Interviewer: The target is the bacterial damage-inducible protein DinB: MGRSMTAEMVRTLYRYSAWATARIFQTATRLSPAELASPSGASFSSVRETLVHIMAAQWIWLSRWNGTSPTSMLDPREFPDLASIRARWDQIEADTQRFVATVTDAELAKVVEYRNTRGERWAYPLWQQVVHQVNHATYHRGEVGISRPRVDSRALGPDRGRHAAIRRDRDRRRARQGRRVSQHPR

The starting minibinder is: SLFEKILELLLKNVPFYLKHKDKDDDGDDAYIKAAYVIKKNTEDIYDFFKENGLEDDDEIDELFDD

The predicted pose of the binder on its target:
């Protein structure tokens, strides 16, 4: 019998996420400024931009859980180096830990609405938003790993930049409204 | 469901790294390989659900639209 997600599981996943973020930063400090900024072949143009993306996604989901729906992501131009990324990310991580320290099983089962950066309303059970956020961060940390010079990207398999390209065409003039709150059982 | 598959992936792989972090000296390669395994499994799970119509493509795309 499968269990629904518990607050204990959430705290475990975010303990891992914090640890993994610290490890990827240690790895990034070993890159020269040129390597940090250089094209990587991953979803984003460089390791720096990938790190900012992971941080920005963590921030925006936390904002949504705290009842705010930001209309834009963090701007990578505000984070030109690892020190600026680290300073902001430490703050976001501390806020994330405070949020998960008090979350309850009942809250995780509740549907939480948010607006995406285009103002569209979406709704998922909180536990599903949490699972997505941790996995998104883990996914892109994997991209940072294969982008560094020591790792042979052929040995790790193909890398596709599909995430950034997916959205453009699907949102044209669709008149989709009241997207259903769903449990995603399909 | 999609989220249950992703949760299962995270719970099987992620806590093992927390348990082993003090035993593995500076095992950057092991940490990176594990993150890459999560990345590839995520791609396979999403592709499977999209290809078989098990989840709405718009809902998957929304989650990845930052």

Designer: Every structure and binding outcome here is a prediction, with no measured affinity behind it.

Interviewer: The first variant is N13D/D29E/L54I. None of these binder residues has a steady contact with the target. What happens?

Designer: It is predicted to bind about as tightly as the start, which stays the running best. In a shifted pose, D13 hydrogen-bonds to the target's Y16, and E29 forms salt bridges with its R148 and R150. Those added contacts bring no evident gain.

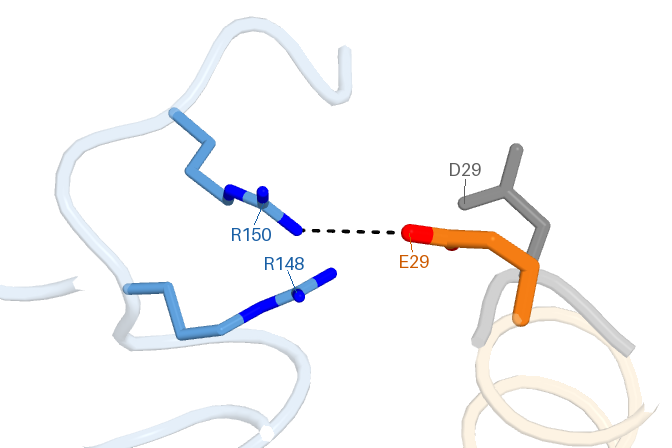
D29E beside target R148 and R150, with the old side chain gray, the new one orange and target residues blue. Throughout, dashed lines are the polar contacts of just the one model drawn; some don't hold up in repeat predictions, and the text doesn't count them.

Interviewer: What about L18Y/A35D/K40I? L18 rests on the target's Y16, A35 grazes its T138, R141 and G142, and K40 has no steady partner.

Designer: Predicted binding is much weaker, and no reliable pose emerges. Aspartate may put a charge where there is only room for something small, but any of the three mutations could be responsible.

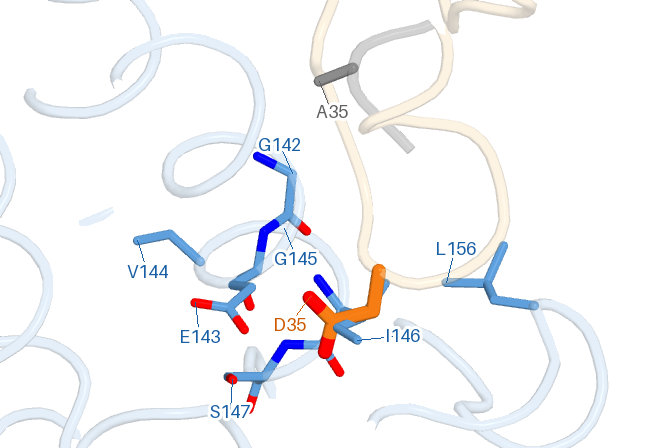
A35D laid onto the earlier pose, near target G142 through S147.

Interviewer: Next is F3T/I6T/F64I. In the binder's first helix, F3 lies against target Y124, W127 and Q128, and I6 against V131 and N135. F64 just brushes target H132 and H136.

Designer: This variant is predicted to bind more weakly, with no dependable pose. Threonine is smaller and more polar, so it probably covers that largely hydrophobic patch poorly.

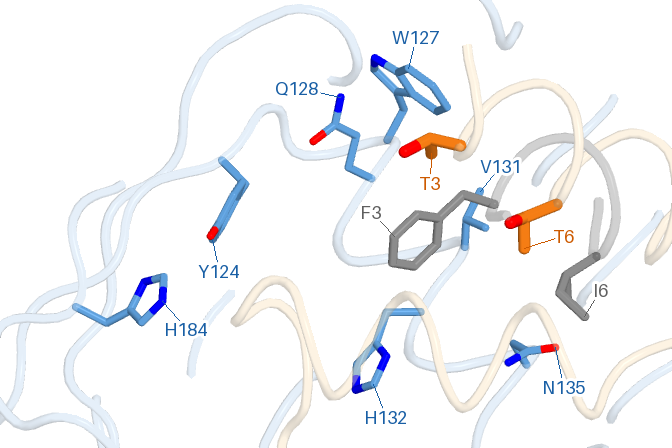
F3T and I6T near target Y124, W127, Q128, V131 and N135.

Interviewer: And E4D/L7E/L63V? E4 skims the target's W127, L7 sits on its M5 and V131, and L63 meets its H132 through packing and a backbone hydrogen bond.

Designer: The prediction is far weaker binding, and the binder's placement is uncertain. Burying glutamate against methionine and valine is a plausible cost, though it isn't tested alone.

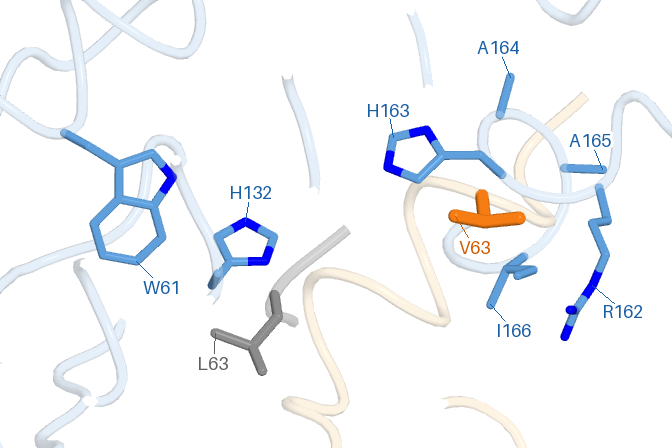
L63V laid onto the earlier pose, near target W61, H132 and H163.

Interviewer: How does K21Q/E43L fare? K21 leans on the target's W19, while E43, in the second helix, packs and hydrogen-bonds with its Y139.

Designer: It is predicted to bind much more weakly. Leucine cannot make that hydrogen bond, and glutamine loses lysine's charge beside an aromatic ring. Without a trustworthy pose, I can't say which matters.

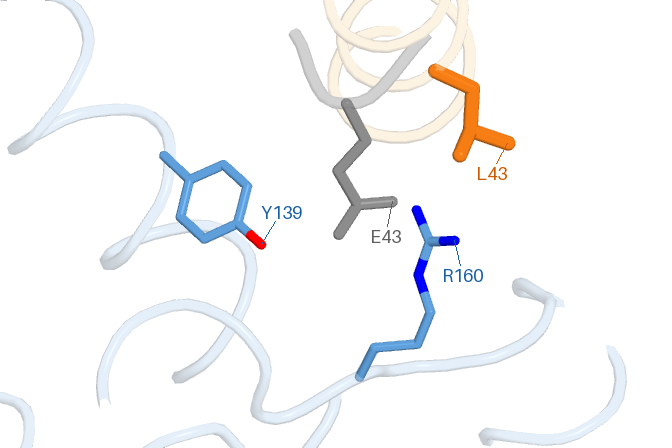
E43L laid onto the earlier pose, beside target Y139 and R160.

Interviewer: Then comes D26N/D66F. D26 is in a loop with no steady contact. D66, the binder's last residue, hydrogen-bonds to target H53 and H136 and touches M73.

Designer: This one is predicted to bind more tightly and becomes the running best. The pose shifts, and F66 packs against target H136 and H140, while D65 loses its salt bridge to target R118. An aromatic ring may suit those histidines, although N26, still without a partner, also removes a negative charge.

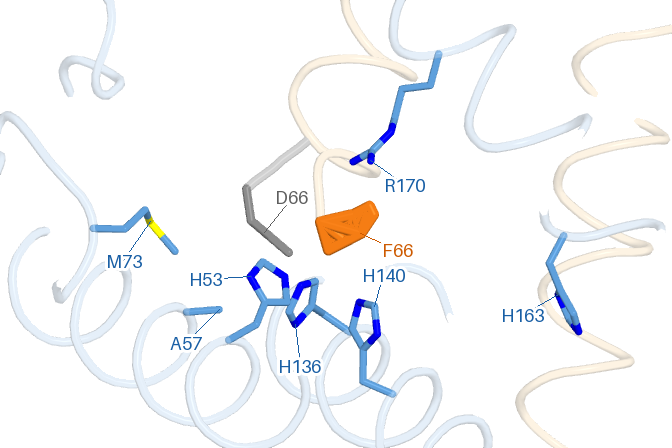
D66F among target H53, M73, H136 and H140.

Interviewer: On that background, what does N13E/V14I/G27S do? N13 now touches the target's Y16 and V14 its T12, while G27, in the loop, has no steady contact.

Designer: Predicted binding is much tighter, so all three carry forward. E13 stays on target Y16, and I14 spans T12, L13 and Y16. S27 has no steady partner. The larger isoleucine may fill the space between the helices better, but the pose also shifts and contacts change at the binder's tail, so the credit is shared.

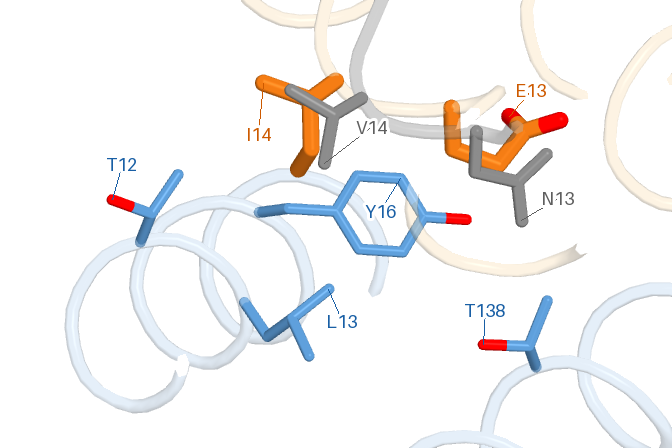
V14I and N13E beside target T12, L13 and Y16.

Interviewer: Now E4L/N26Q/E43L. E4 lies against the target's R3, N26 grazes its R23, and E43 still packs and hydrogen-bonds with its Y139.

Designer: The variant is predicted to bind more tightly and takes over as the running best. L4 reaches target W127 as well as R3, and L43 nestles among target Y139, D159, R162 and H163. Q26 has no steady contact. With the pose shifted, binder Y36 hydrogen-bonds to target D159, and K39 pairs with target E143. The leucines probably add useful nonpolar surface. E43L also appeared in a variant predicted to be much weaker, so its effect may depend on the background, or K21Q may have caused that loss.

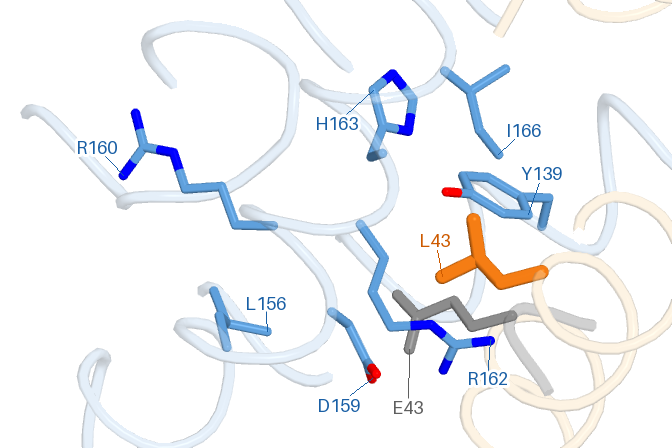
E43L among target Y139, D159, R162 and H163.

Interviewer: What of I6M/F66V? I6 rests on target V131 and N135. F66 now sits among target H132, N135, H136, Y139 and H140, with backbone hydrogen bonds to H163 and R167.

Designer: Binding is predicted to be far weaker. M6 keeps only target N135, and V66 moves toward A57 and M73 while still touching H136. Valine is probably too small for the ring's site, though losing V131 at position 6 may matter too.

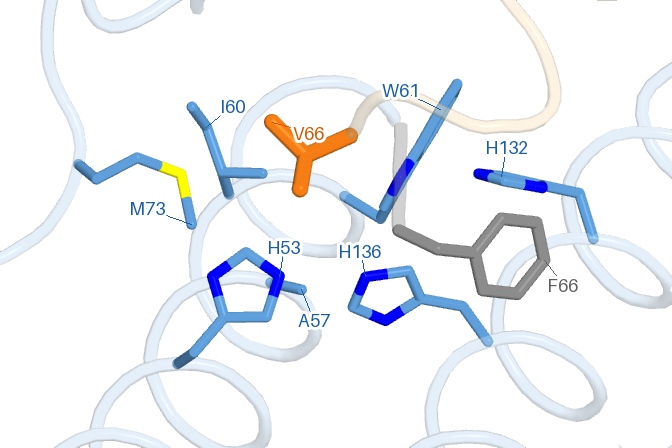
F66V near target A57, M73 and H136, with the old binder laid onto the new pose.

Interviewer: Take I6L/D25Q/Y36H. I6 has those same partners, D25 brushes the target's R23, and Y36 packs on its I146 and hydrogen-bonds to its D159.

Designer: That is predicted to bind much more weakly. In a shifted pose, L6 and Q25 have no steady contacts, and H36 keeps target I146 without reaching D159. Histidine's shorter reach may contribute, as may leucine's different branching.

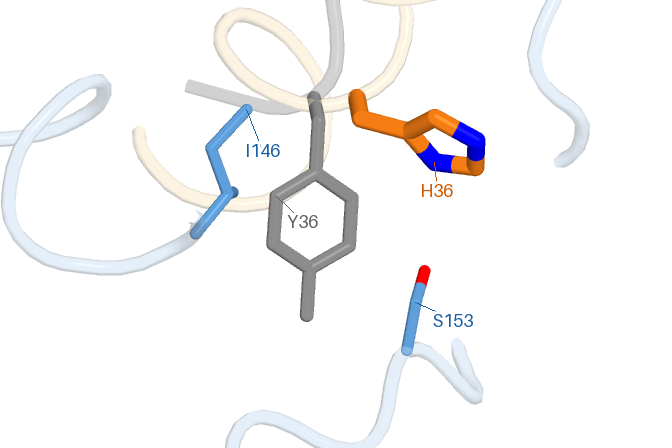
Y36H near target I146 and S153, with the old binder laid onto the new pose.

Interviewer: And L10Y/D29A/F64L? L10 lies on target V131, V134 and N135, and D29 skims R148. F64 packs against target H163 and I166, its backbone bonded to R170.

Designer: Predicted binding falls sharply, and the binder adopts a different pose. Y10 sits on target N135 and T138, while A29 and L64 have no steady partners. Tyrosine may be too bulky for the patch of valines, but such a rearrangement obscures the cause.

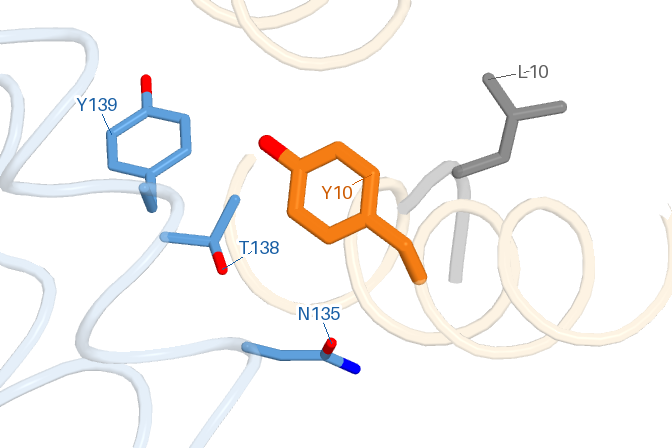
L10Y near target N135, T138 and Y139, with the old binder laid onto the new pose.

Interviewer: How about L7Q/D57K/D65S? L7 touches target M5 and V131, D57 lies against R173, and D65 hydrogen-bonds to H132 and, through backbone, H136.

Designer: It is predicted to bind far more weakly. The pose shifts, and K57 and S65 lose their contacts. Q7 keeps leucine's neighbors but puts a polar amide against them, which is probably unfavorable. Lysine may also be repelled by the target's R173.

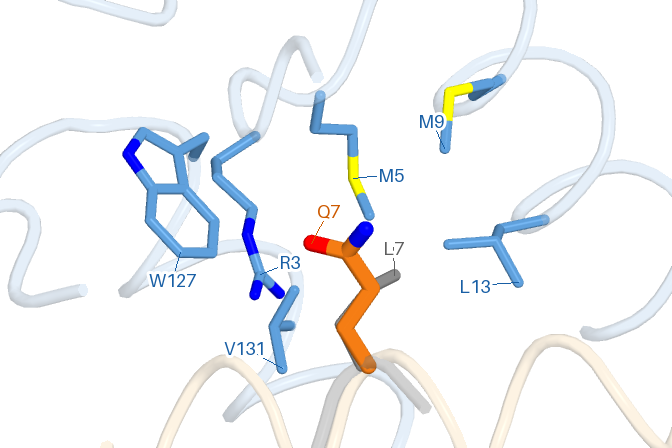
L7Q near target M5, M9, W127 and V131.

Interviewer: Next, F3W/L63I. F3 sits on the target's Y124, W127 and Q128, and L63 also touches Y124.

Designer: The variant is predicted to bind more weakly. W3 keeps those partners, adds target H132 and hydrogen-bonds to Q128, while I63 trades Y124 for a backbone hydrogen bond to H132. Elsewhere, binder L4 loses target W127 and K39 loses its salt bridge to E143. The larger ring may disturb its neighbors, but the contacts don't settle it.

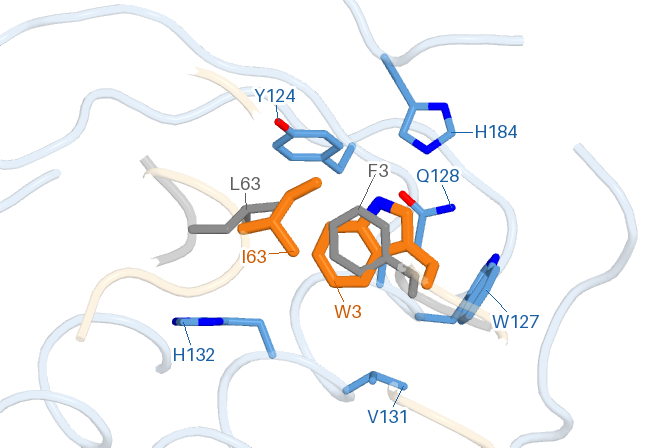
F3W and L63I near target Y124, W127, Q128 and H132.

Interviewer: What happens with L11Y/Y46F? L11 rests on the target's M9, and Y46 grazes its H132 and I166.

Designer: Weaker binding is predicted. Y11 spreads over target M9, T12 and L13 and hydrogen-bonds to the M9 backbone, while F46 has no steady contact. However, binder L10 loses target V131, and D44 loses its salt bridge to R162. The local gain may come at the expense of the wider fit.

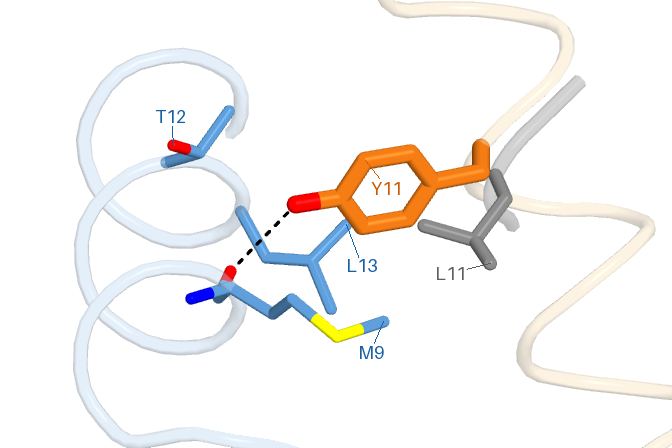
L11Y beside target M9, T12 and L13.

Interviewer: Consider Y17A/K40R/E59V. Y17 lies across target R15, Y16 and W19, and K40 brushes D159 and R162. E59 packs on target W122 and forms a salt bridge with R186.

Designer: This is predicted to bind much more weakly, in a different pose. A17 only grazes target H132, R40 touches G142, and V59 has no steady partner. Removing both an aromatic anchor and a charge pair could account for it.

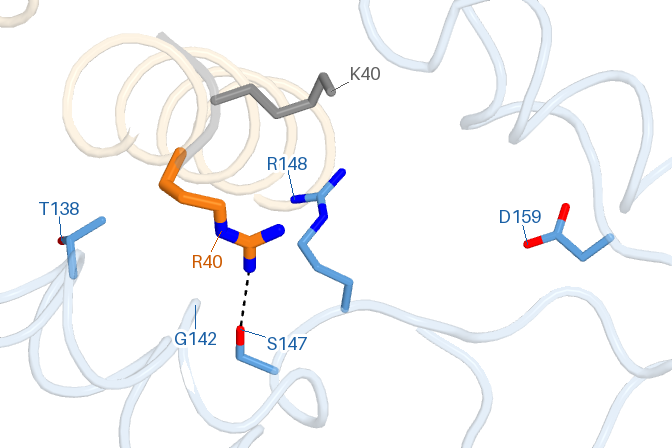
K40R near target T138, G142 and D159.

Interviewer: And F3K/L9V/Y17E? F3 and Y17 sit on their aromatic patches, around target W127 and W19 respectively, and L9 skims target N135.

Designer: Predicted binding is far weaker, and the binder settles differently. K3 has no steady contact, V9 meets target L13, V131 and N135, and E17 ends up on Y139. Charged side chains are probably poor substitutes for those rings.

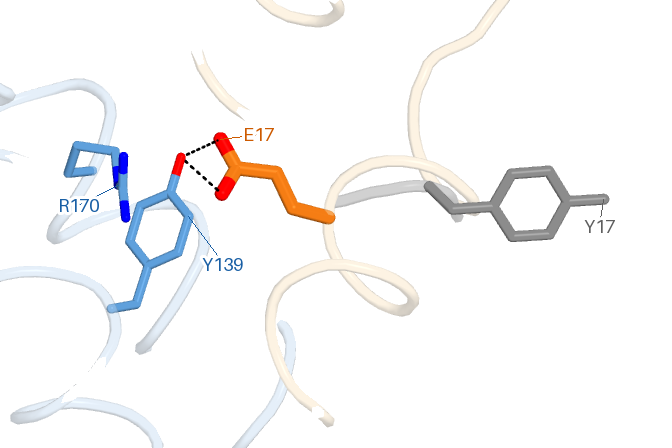
Y17E near target Y139 and R170, with the old binder laid onto the new pose.

Interviewer: What about Y17S/I38Y? Y17 covers target R15, Y16 and W19, and I38, in the second helix, packs on T138.

Designer: It is predicted to bind much more weakly. S17 just brushes target N135, and Y38 has no steady partner. Every variant replacing Y17 changes pose, which suggests that its ring helps position the binder, although each carries other mutations.

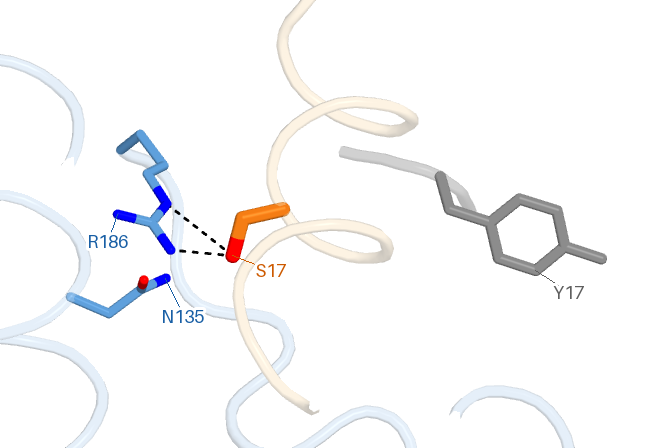
Y17S near target N135 and R186, with the old binder laid onto the new pose.

Interviewer: Then F3M/L10M/F64Y. F3 touches target Y124, W127 and Q128, L10 touches V131, V134 and N135, and F64 meets H163, I166 and R170.

Designer: The prediction is much weaker binding, with a shifted pose. M3 and Y64 have no steady contacts, and M10 moves to target L13, V134 and T138. These mutations largely preserve nonpolar character, so shape probably matters as well.

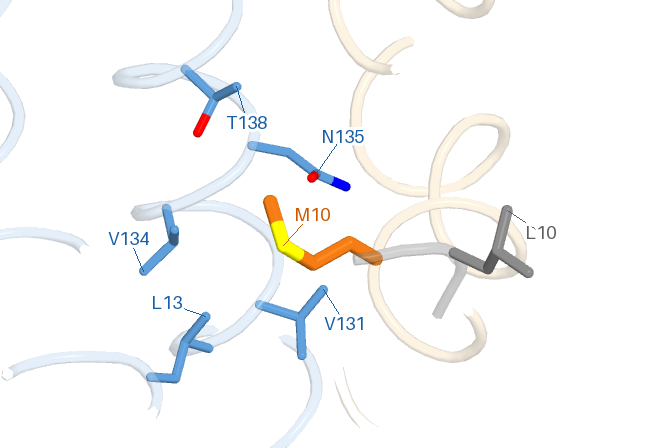
L10M near target L13, V131, V134 and T138, with the old binder laid onto the new pose.

Interviewer: Which design comes out best overall?

Designer: The one reached with E4L/N26Q/E43L. Relative to the start it carries E4L/N13E/V14I/D26Q/G27S/E43L/D66F, and it is predicted to bind much more tightly, with a confidently modelled interface. Its sequence is: SLFLKILELLLKEIPFYLKHKDKDDQSDDAYIKAAYVIKKNTLDIYDFFKENGLEDDDEIDELFDF

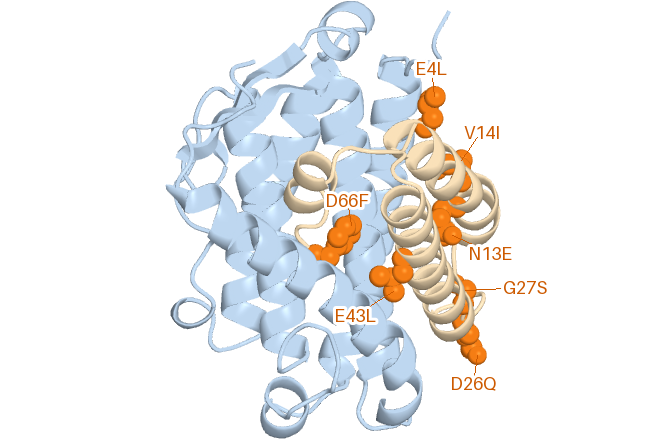
The final complex, with the target pale blue, the binder pale orange and side chains that differ from the start as orange spheres.

Interviewer: So what does this target want from a binder?

Designer: The predictions favor a closely fitted nonpolar face on the first helix. That means phenylalanine at 3 against target Y124 and W127, aliphatic side chains at 4, 6, 7, 10, 11 and 14 along the surface around target V131, M9 and T12, and tyrosine at 17 on target Y16 and W19.

In the second helix, they favor Y31 near target W19 and R141, Y36 reaching D159, and leucine at 43 beside Y139. Charge pairs accompany this packing: binder D28 with target R23 and R30, K39 with E143, and D44 and D47 with R162. Toward the tail, acidic residues meet target arginines, F64 lies on target H163 and I166, and F66 sits among the target's histidines.

The predictions disfavor polar or charged replacements on the nonpolar face, smaller residues at 17 and 66, and extra bulk at 3, 10 or 11, even when it adds contacts. Since mutations always come in groups here, each preference for a single position remains an inference.